# Substitutions in a minibinder against a Flavobacteriales HEAT repeat protein

Our target is a HEAT repeat domain-containing protein from Flavobacteriales, or possibly one domain of it: MSKHILGLTSKEDGVVSKALRTIHDKGTQASIRPLLEAFAARKDDALREEMLGMLSSMKLSAAEDIFLEALSDPKLAHVAGDILQCLWSCGFMCDGRLALVVEVACQGDFKQAMEGATLLEQVETVQDEKDLLEAQVIVGEAMGDASKKGIAPFLEGMKAHLAMLQDTLM

We start from this 79-residue minibinder: MKEELEKEILRLIAELKESGSDPQLIKILEVMLKMFENPYDPEVIDEFEKYFRKEMSKHPDFYEEHKDFFTEIFESLRQ

This is the structural model for those sequences.
């Protein structure tokens, strides 16, 4: 385990800050999951915001699958909205994983639903009909669920966008 | 009037995009515009305001500059 990865969870902010600079300058795909875990575990402070900023601007294509796998990890459920934000901020299209994105959006609070809808809205085409149909079922079930009234704008937006994507099927 | 508030939201979004501002800030204003296009139950407005206040705590100067406008927005959305 790299020394700068161990520094991400230090109680000393100076050590955390130094680790973040090292990851910024020399980070590889091996740095992504530890950075995400450190973000998820950290108190709500300026260094936590810096971690999110770094995660939201990843240029490594490997980040997409790492973030998508993290959406299914129950240990990271409390930051699922932030992970969705990272996905759209990095410009990832999440091809073949729309049902996962929609499921996570529909089971969350206002932010999580908003971030998932934002991610879905940047998807322009779909090739996997089964994935699309599963996503549409998930949204339809959520729209019939009274406990999800607070996220209705995002449910409506996702339903409309999925219908548009259906028209693009080849 | 609601129409004037919508135009001001659009103007603010355009200014933020031009200045290269935080994408999250732009996104929350886009959600605000969506709320004006379709009336939503008070529960939705309440949830939006909770999220809005949390996000604005990260941008205190921006919030203070537009505080009266945002107050008018939430009053209008609840009519």
């Amino acid at each position: 385990m790299s020394k700068h990865i161990l520094g991400l969870t230090s109680k000393e902010d100076g050590v955390v800050s130094k680790a973040l600079r090292t990851i910024h300058d020399k980070g590889t795909q091996a740095s992504i999951r530890p950075l995400l875990e450190a973000f998820a575990a950290r108190k709500d402070d300026a260094l936590r915001e810096e971690m999110l900023g770094m995660l939201s601007s990843m240029k490594l294509s490997a980040a997409e699958d790492i973030f998508l796998e993290a959406l299914s990890d129950p240990k990271l459920a409390h930051v699922a909205g932030d992970i969705l934000q990272c996905l759209w901020s990095c410009g990832f299209m999440c091809d073949g994983r729309l049902a996962l994105v929609v499921e996570v959006a529909c089971q969350g609070d206002f932010k999580q639903a908003m971030e998932g809808a934002t991610l879905l809205e940047q998807v322009e085409t779909v090739q996997d009909e089964k994935d699309l149909l599963e996503a549409q079922v998930i949204v339809g079930e959520a729209m019939g669920d009274a406990s999800k009234k607070g996220i209705a704008p995002f449910l409506e937006g996702m339903k409309a966008h999925l219908a548009m994507l259906q028209d693009t099927l080849m | 009037m609601k129409e004037e508030l919508e135009k001001e939201i659009l103007r603010l979004i355009a200014e933020l995009k031009e200045s290269g501002s935080d994408p999250q800030l732009i996104k929350i204003l886009e959600v605000m515009l969506k709320m004006f296009e379709n009336p939503y139950d008070p529960e939705v407005i309440d949830e939006f305001e909770k999220y809005f206040r949390k996000e604005m705590s990260k941008h205190p100067d921006f919030y203070e500059e537009h505080k009266d406008f945002f107050t008018e927005i939430f009053e209008s959305l609840r009519q």

Binder helices 2 and 3 face a mostly helical site, where the target's Trp88, Phe110, Met114, Pro153 and Phe154 offer nonpolar surface among polar and charged neighbours. Every structure and binding effect here is inferred by computation, not observed. Each trial alters the template, our best binder so far, and is compared with it.

## p.Phe48Val

We begin in binder helix 3, where Phe48 rests against target Phe110. Valine brings a large predicted loss. It still touches Phe110, but binder Val31 and Met35 no longer do, suggesting that the bigger side chain supports a whole hydrophobic cluster.

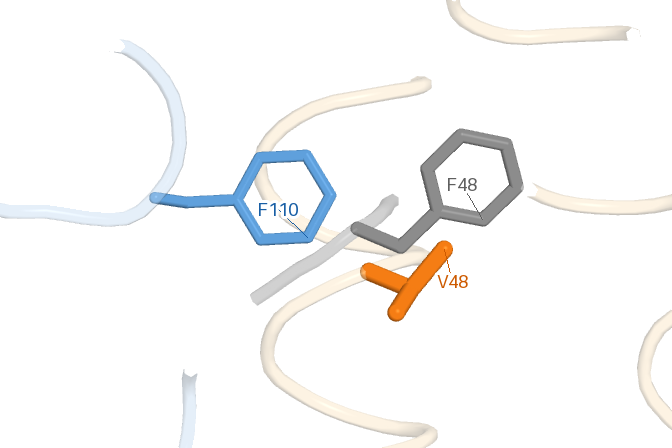
Close-up of p.Phe48Val with target Phe110, showing the old side chain in gray, the new in orange and the target in blue. Throughout, dashed lines are the polar contacts of just the one model drawn; the text goes by what most predictions agree on, which may be fewer bonds.

## p.Gln24Asn

In binder helix 2, Gln24 hydrogen-bonds to target Gln85 and Glu115. The design with asparagine ranks lower. This shorter amide only grazes the target's Gln85 and Trp88, and probably lacks the reach for either bond.

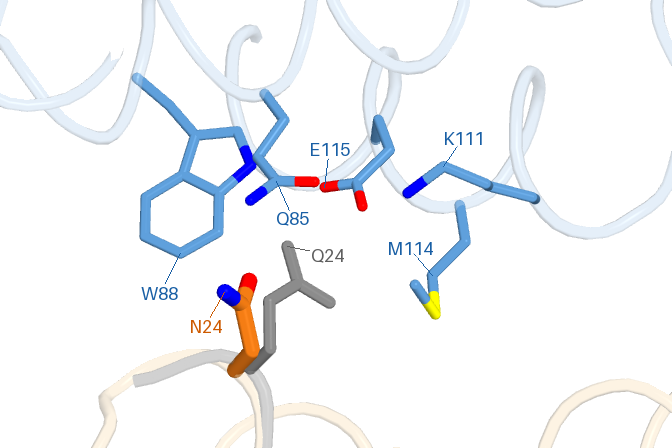
The p.Gln24Asn substitution with target Gln85, Trp88 and Glu115.

## p.Glu47Met

Back in helix 3, binder Glu47 lies against target Phe110. Methionine is predicted to weaken binding. It keeps that contact and adds target Gly150, so lost packing does not explain the result.

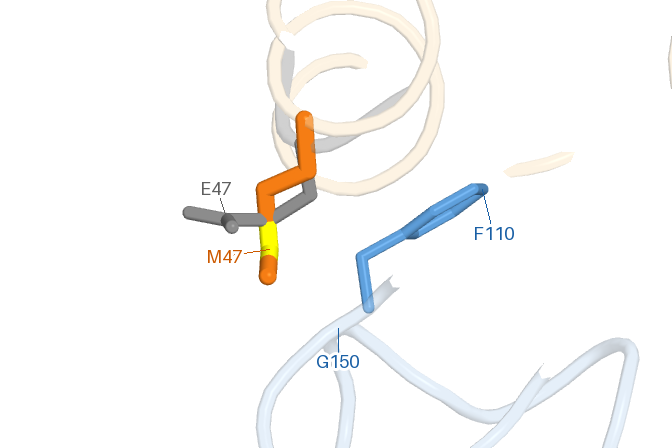
The p.Glu47Met substitution beside target Phe110 and Gly150.

## p.Lys27Glu

Binder Lys27, in helix 2, touches target Met114 and hydrogen-bonds to Thr118. Reversing its charge leaves the rank essentially unchanged, so we keep the template. Glutamate retains Met114, loses Thr118 and sits near the target's like-charged Glu115, apparently at little net cost.

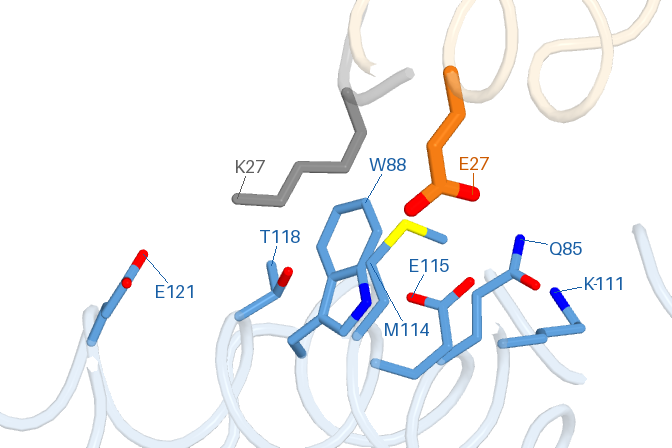
The p.Lys27Glu substitution near target Met114, Glu115 and Thr118.

## p.Gln24His

We return to binder Gln24 and its hydrogen bonds with target Gln85 and Glu115. Histidine ranks higher, and this design becomes the template. The ring packs against Gln85 and preserves the Glu115 bond, although binder Lys27 loses its Thr118 bond. Histidine may combine the reach asparagine lacks with a rigid packing surface.

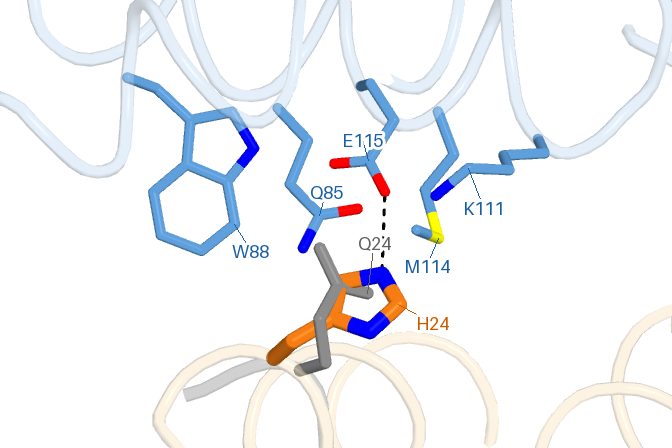
The p.Gln24His substitution with target Gln85, Trp88 and Glu115.

## p.Met35Gly + p.Phe48Pro

Binder Met35, in helix 2, covers target Phe110 and Pro153, while Phe48 also meets Phe110. The pair gives a predicted loss. Pro48 still reaches Phe110, but Gly35 has no lasting contact. Both replacements remove bulk and tend to destabilize helices, so either could be responsible.

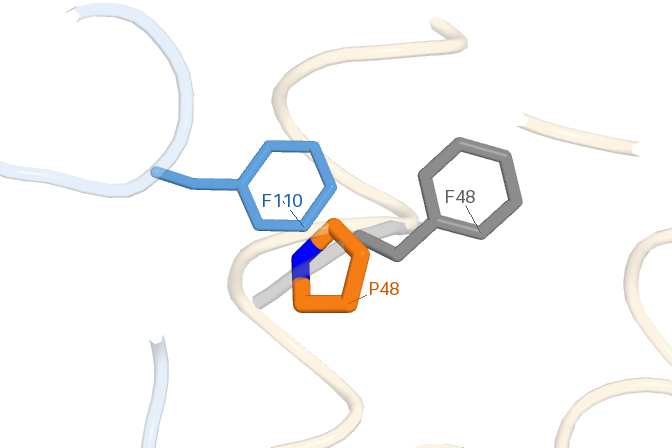
The p.Phe48Pro substitution beside target Phe110.

## p.Phe48Tyr + p.Tyr51Ala

Now binder Phe48, on target Phe110, changes alongside helix 3 neighbour Tyr51, which spans the target's Phe110, Lys111 and Met114. This design ranks lower. Tyr48 stays on Phe110, Ala51 hardly reaches it, and binder His24 trades its Glu115 bond for one to target Ser89. Lost coverage at 51 is a plausible cause, but we cannot exclude the added hydroxyl at 48.

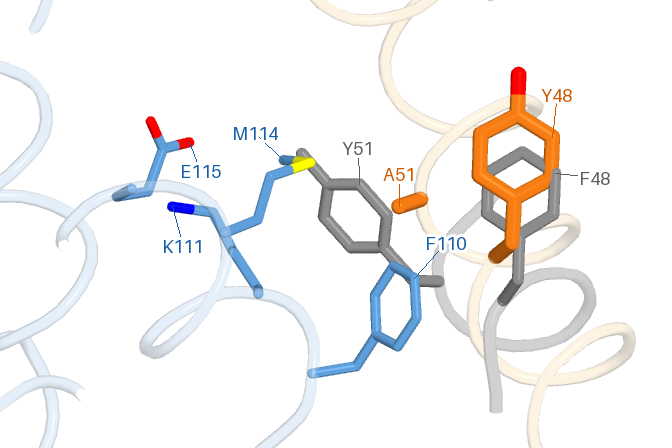
The p.Phe48Tyr + p.Tyr51Ala pair with target Phe110, Lys111 and Met114.

## p.Tyr40Lys

Tyr40 sits in a binder loop, leaning on target Pro153. With lysine, predicted binding holds steady, and the template stays. Lysine also lies against Pro153, so its hydrocarbon stem can apparently stand in for the ring.

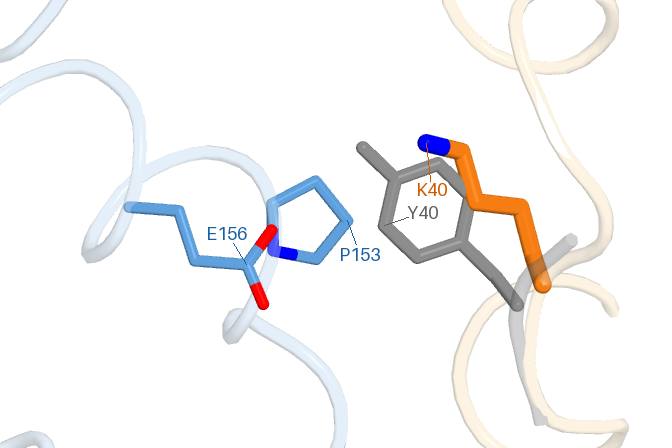
The p.Tyr40Lys substitution near target Pro153 and Glu156.

## p.Glu43Asp

Binder Glu43, in helix 3, touches target Gly150. Shortening it makes no clear difference to the rank, and we retain glutamate. Aspartate merely brushes target Lys149, suggesting that the Gly150 contact contributes little.

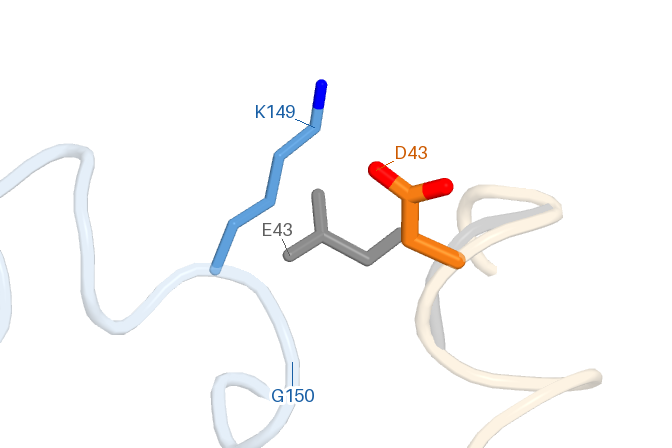
The p.Glu43Asp substitution beside target Lys149 and Gly150.

## p.Gln79Ser

Gln79, the binder's C-terminal residue, has no persistent target contact. Serine ranks about level and is not adopted. It too stays clear of the target. Binder Asp41 loses its salt bridge to target Lys149, hinting that this bridge is dispensable.

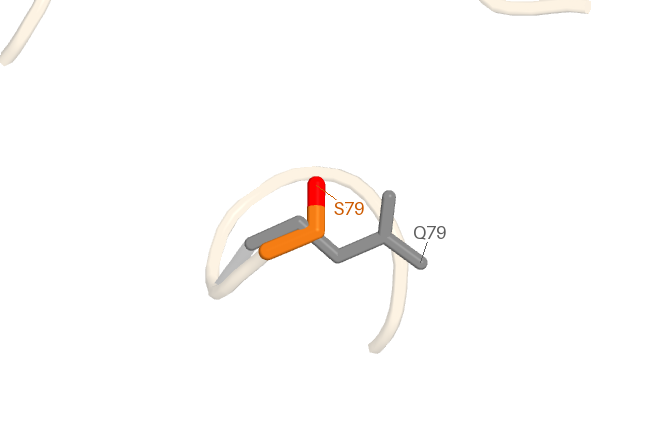
The p.Gln79Ser substitution, with no target residue near enough to draw.

## p.Glu47Asn

Here again is binder Glu47, against target Phe110. Asparagine is predicted to strengthen binding, and we carry it forward. It keeps Phe110 and hydrogen-bonds to the backbone of target Gly150. That bond is the likely benefit, since methionine also removes the charge and reaches Gly150, yet ranks lower.

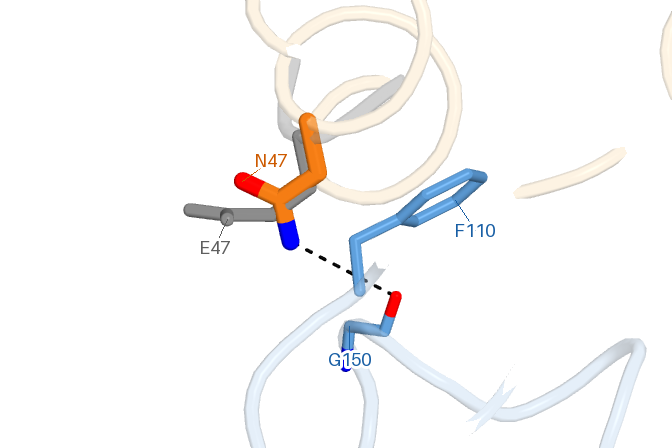
The p.Glu47Asn substitution with target Phe110 and Gly150.

## p.Tyr40Asp + p.Phe48Arg

In this template, binder Tyr40 touches target Pro153 and hydrogen-bonds to Glu156, while Phe48 meets Phe110. Replacing both produces a large predicted loss. The complex is too uncertain for us to read its contacts. Aspartate might repel Glu156, and arginine might disrupt the hydrophobic cluster, but this trial cannot separate them.

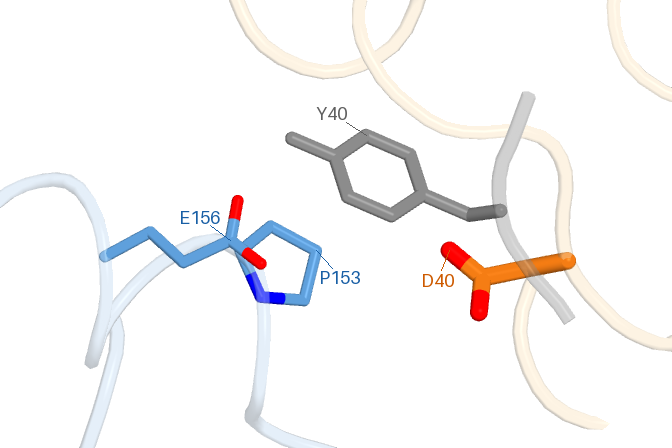
The p.Tyr40Asp substitution with target Pro153 and Glu156.

## p.Met35Ile + p.Leu77Met

Binder Met35 contacts target Phe110 and Pro153, whereas Leu77, in helix 4, has no regular target partner. Together the substitutions give a predicted gain, and both enter the template. Ile35 only skims Phe110 and Pro153, Met77 stays off the interface, and binder Glu43 picks up target Lys149. These contacts offer no clear explanation, and neither substitution can be credited alone.

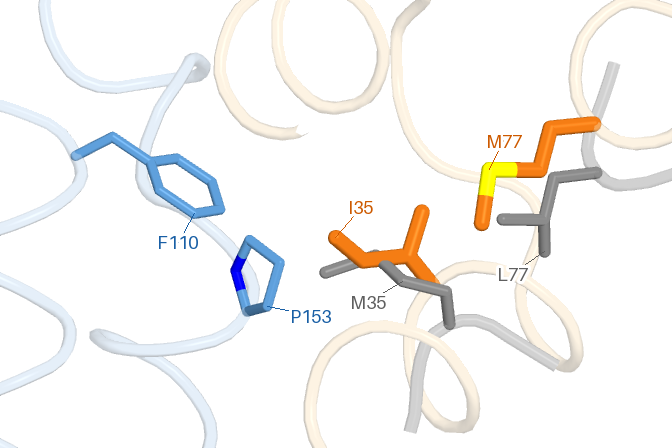
The p.Met35Ile + p.Leu77Met pair, with target Phe110 and Pro153.

## p.Phe48Leu + p.Tyr51Glu

We revisit binder Phe48, on target Phe110, and Tyr51, across Phe110, Lys111 and Met114. The rank is much the same, so the template stands. Leu48 holds Phe110, Glu51 keeps Phe110 and Lys111, and binder Ile28 now reaches Met114. Aromatic rings seem optional in this combination, perhaps because both replacements are long enough to keep packing.

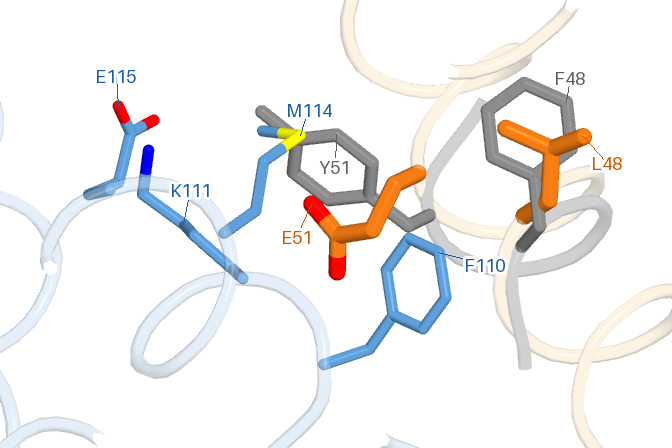
The p.Phe48Leu + p.Tyr51Glu pair with target Phe110, Lys111 and Met114.

## p.Asp41Gly

Binder loop residue Asp41 forms a salt bridge with target Lys149. Glycine brings neither a predicted gain nor a loss, and we leave it aside. The contact disappears, perhaps cheaply because water competes well for such charges.

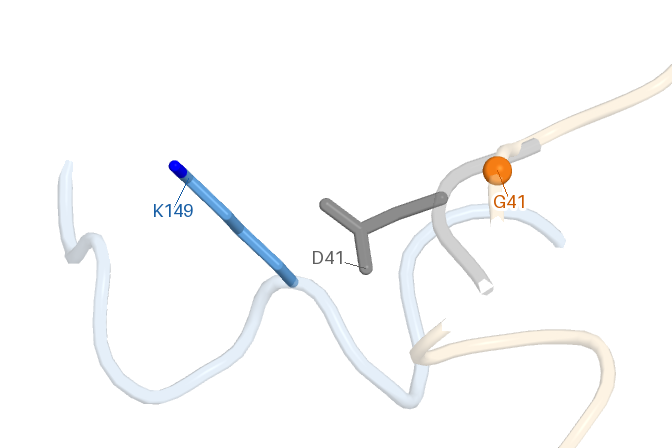
The p.Asp41Gly substitution beside target Lys149.

## p.Asp41Tyr

The same binder Asp41, paired with target Lys149, now becomes tyrosine. This ranks alongside the template, which we keep. The ring lies against Lys149 without a salt bridge, so the position appears tolerant of both size and lost charge.

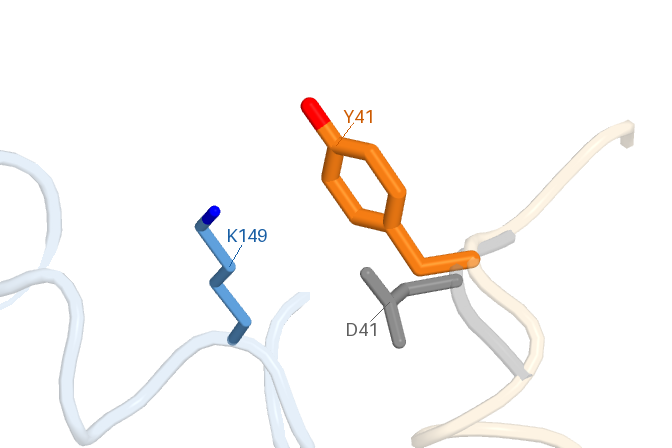
The p.Asp41Tyr substitution beside target Lys149.

## p.Lys27Val

Binder Lys27 now touches target Thr118 and forms a salt bridge with Glu121. Valine has little effect on predicted binding and is not retained. It nestles against the target's Trp88, Met114 and Thr118, possibly offsetting the lost bridge with nonpolar packing.

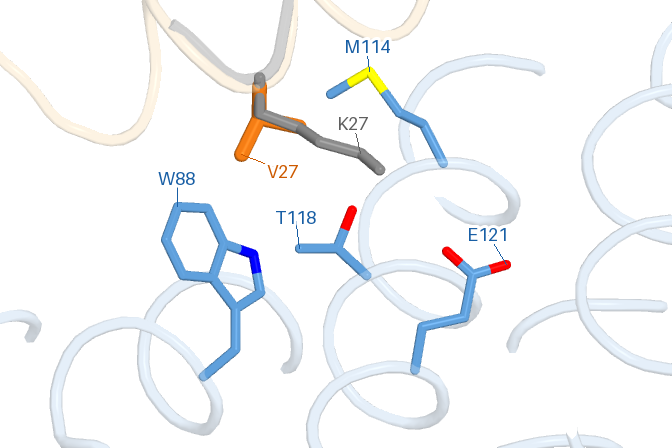
The p.Lys27Val substitution among target Trp88, Met114, Thr118 and Glu121.

## p.Val31Thr

Binder Val31, in helix 2, sits against target Phe110, Met114 and Phe154. Threonine ranks about equally, so valine remains. The same contacts persist, suggesting that a similar branched shape suffices despite the hydroxyl.

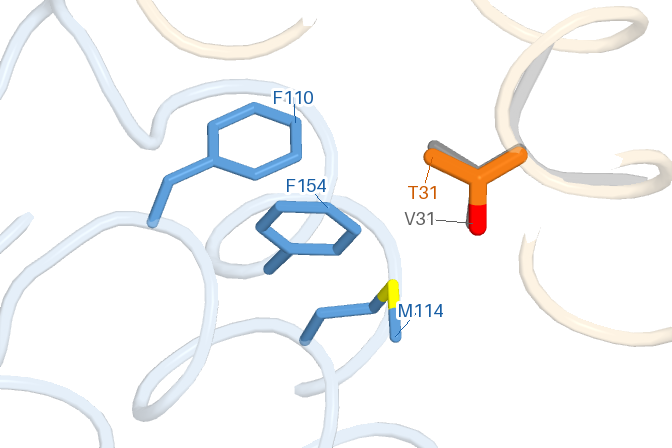
The p.Val31Thr substitution with target Phe110, Met114 and Phe154.

## The resulting design

Our best design carries p.Gln24His + p.Met35Ile + p.Glu47Asn + p.Leu77Met. It ranks far higher than the start, with a confidently modelled interface.

Its sequence is: MKEELEKEILRLIAELKESGSDPHLIKILEVMLKIFENPYDPEVIDNFEKYFRKEMSKHPDFYEEHKDFFTEIFESMRQ

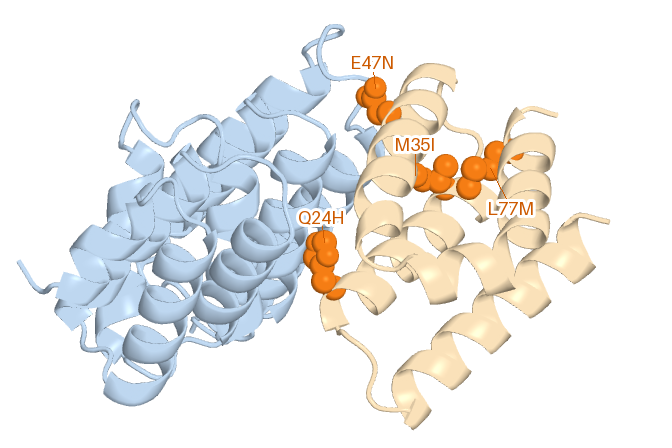
The whole final complex, with the target pale blue, the binder pale orange and the side chains that differ from the start as orange spheres.

## What this target wants

The predictions favor a binder that covers target Phe110 and its neighbours using positions 31, 47, 48 and 51. Position 48 suits a large hydrophobic side chain: phenylalanine, or leucine when paired with Glu51. Position 51 appears to need enough length to reach target Lys111, while 31 accepts the small, branched valine or threonine.

Around that patch, the predictions favor well-placed hydrogen bonds, from binder His24 to target Glu115 and from binder Asn47 to the target's Gly150 backbone. Ile35 and Met77 are favored as a pair. Binder positions 27, 41, 43 and 79 tolerate the replacements tried, and 40 accepts lysine. Binder Pro23, Lys34, Val44 and Lys58 also contact the target, but remain untested.

The predictions argue against valine at 48, asparagine at 24 and methionine at 47. They also disfavor Gly35 with Pro48, Tyr48 with Ala51, and especially Asp40 with Arg48, although we cannot divide the cost within those pairs.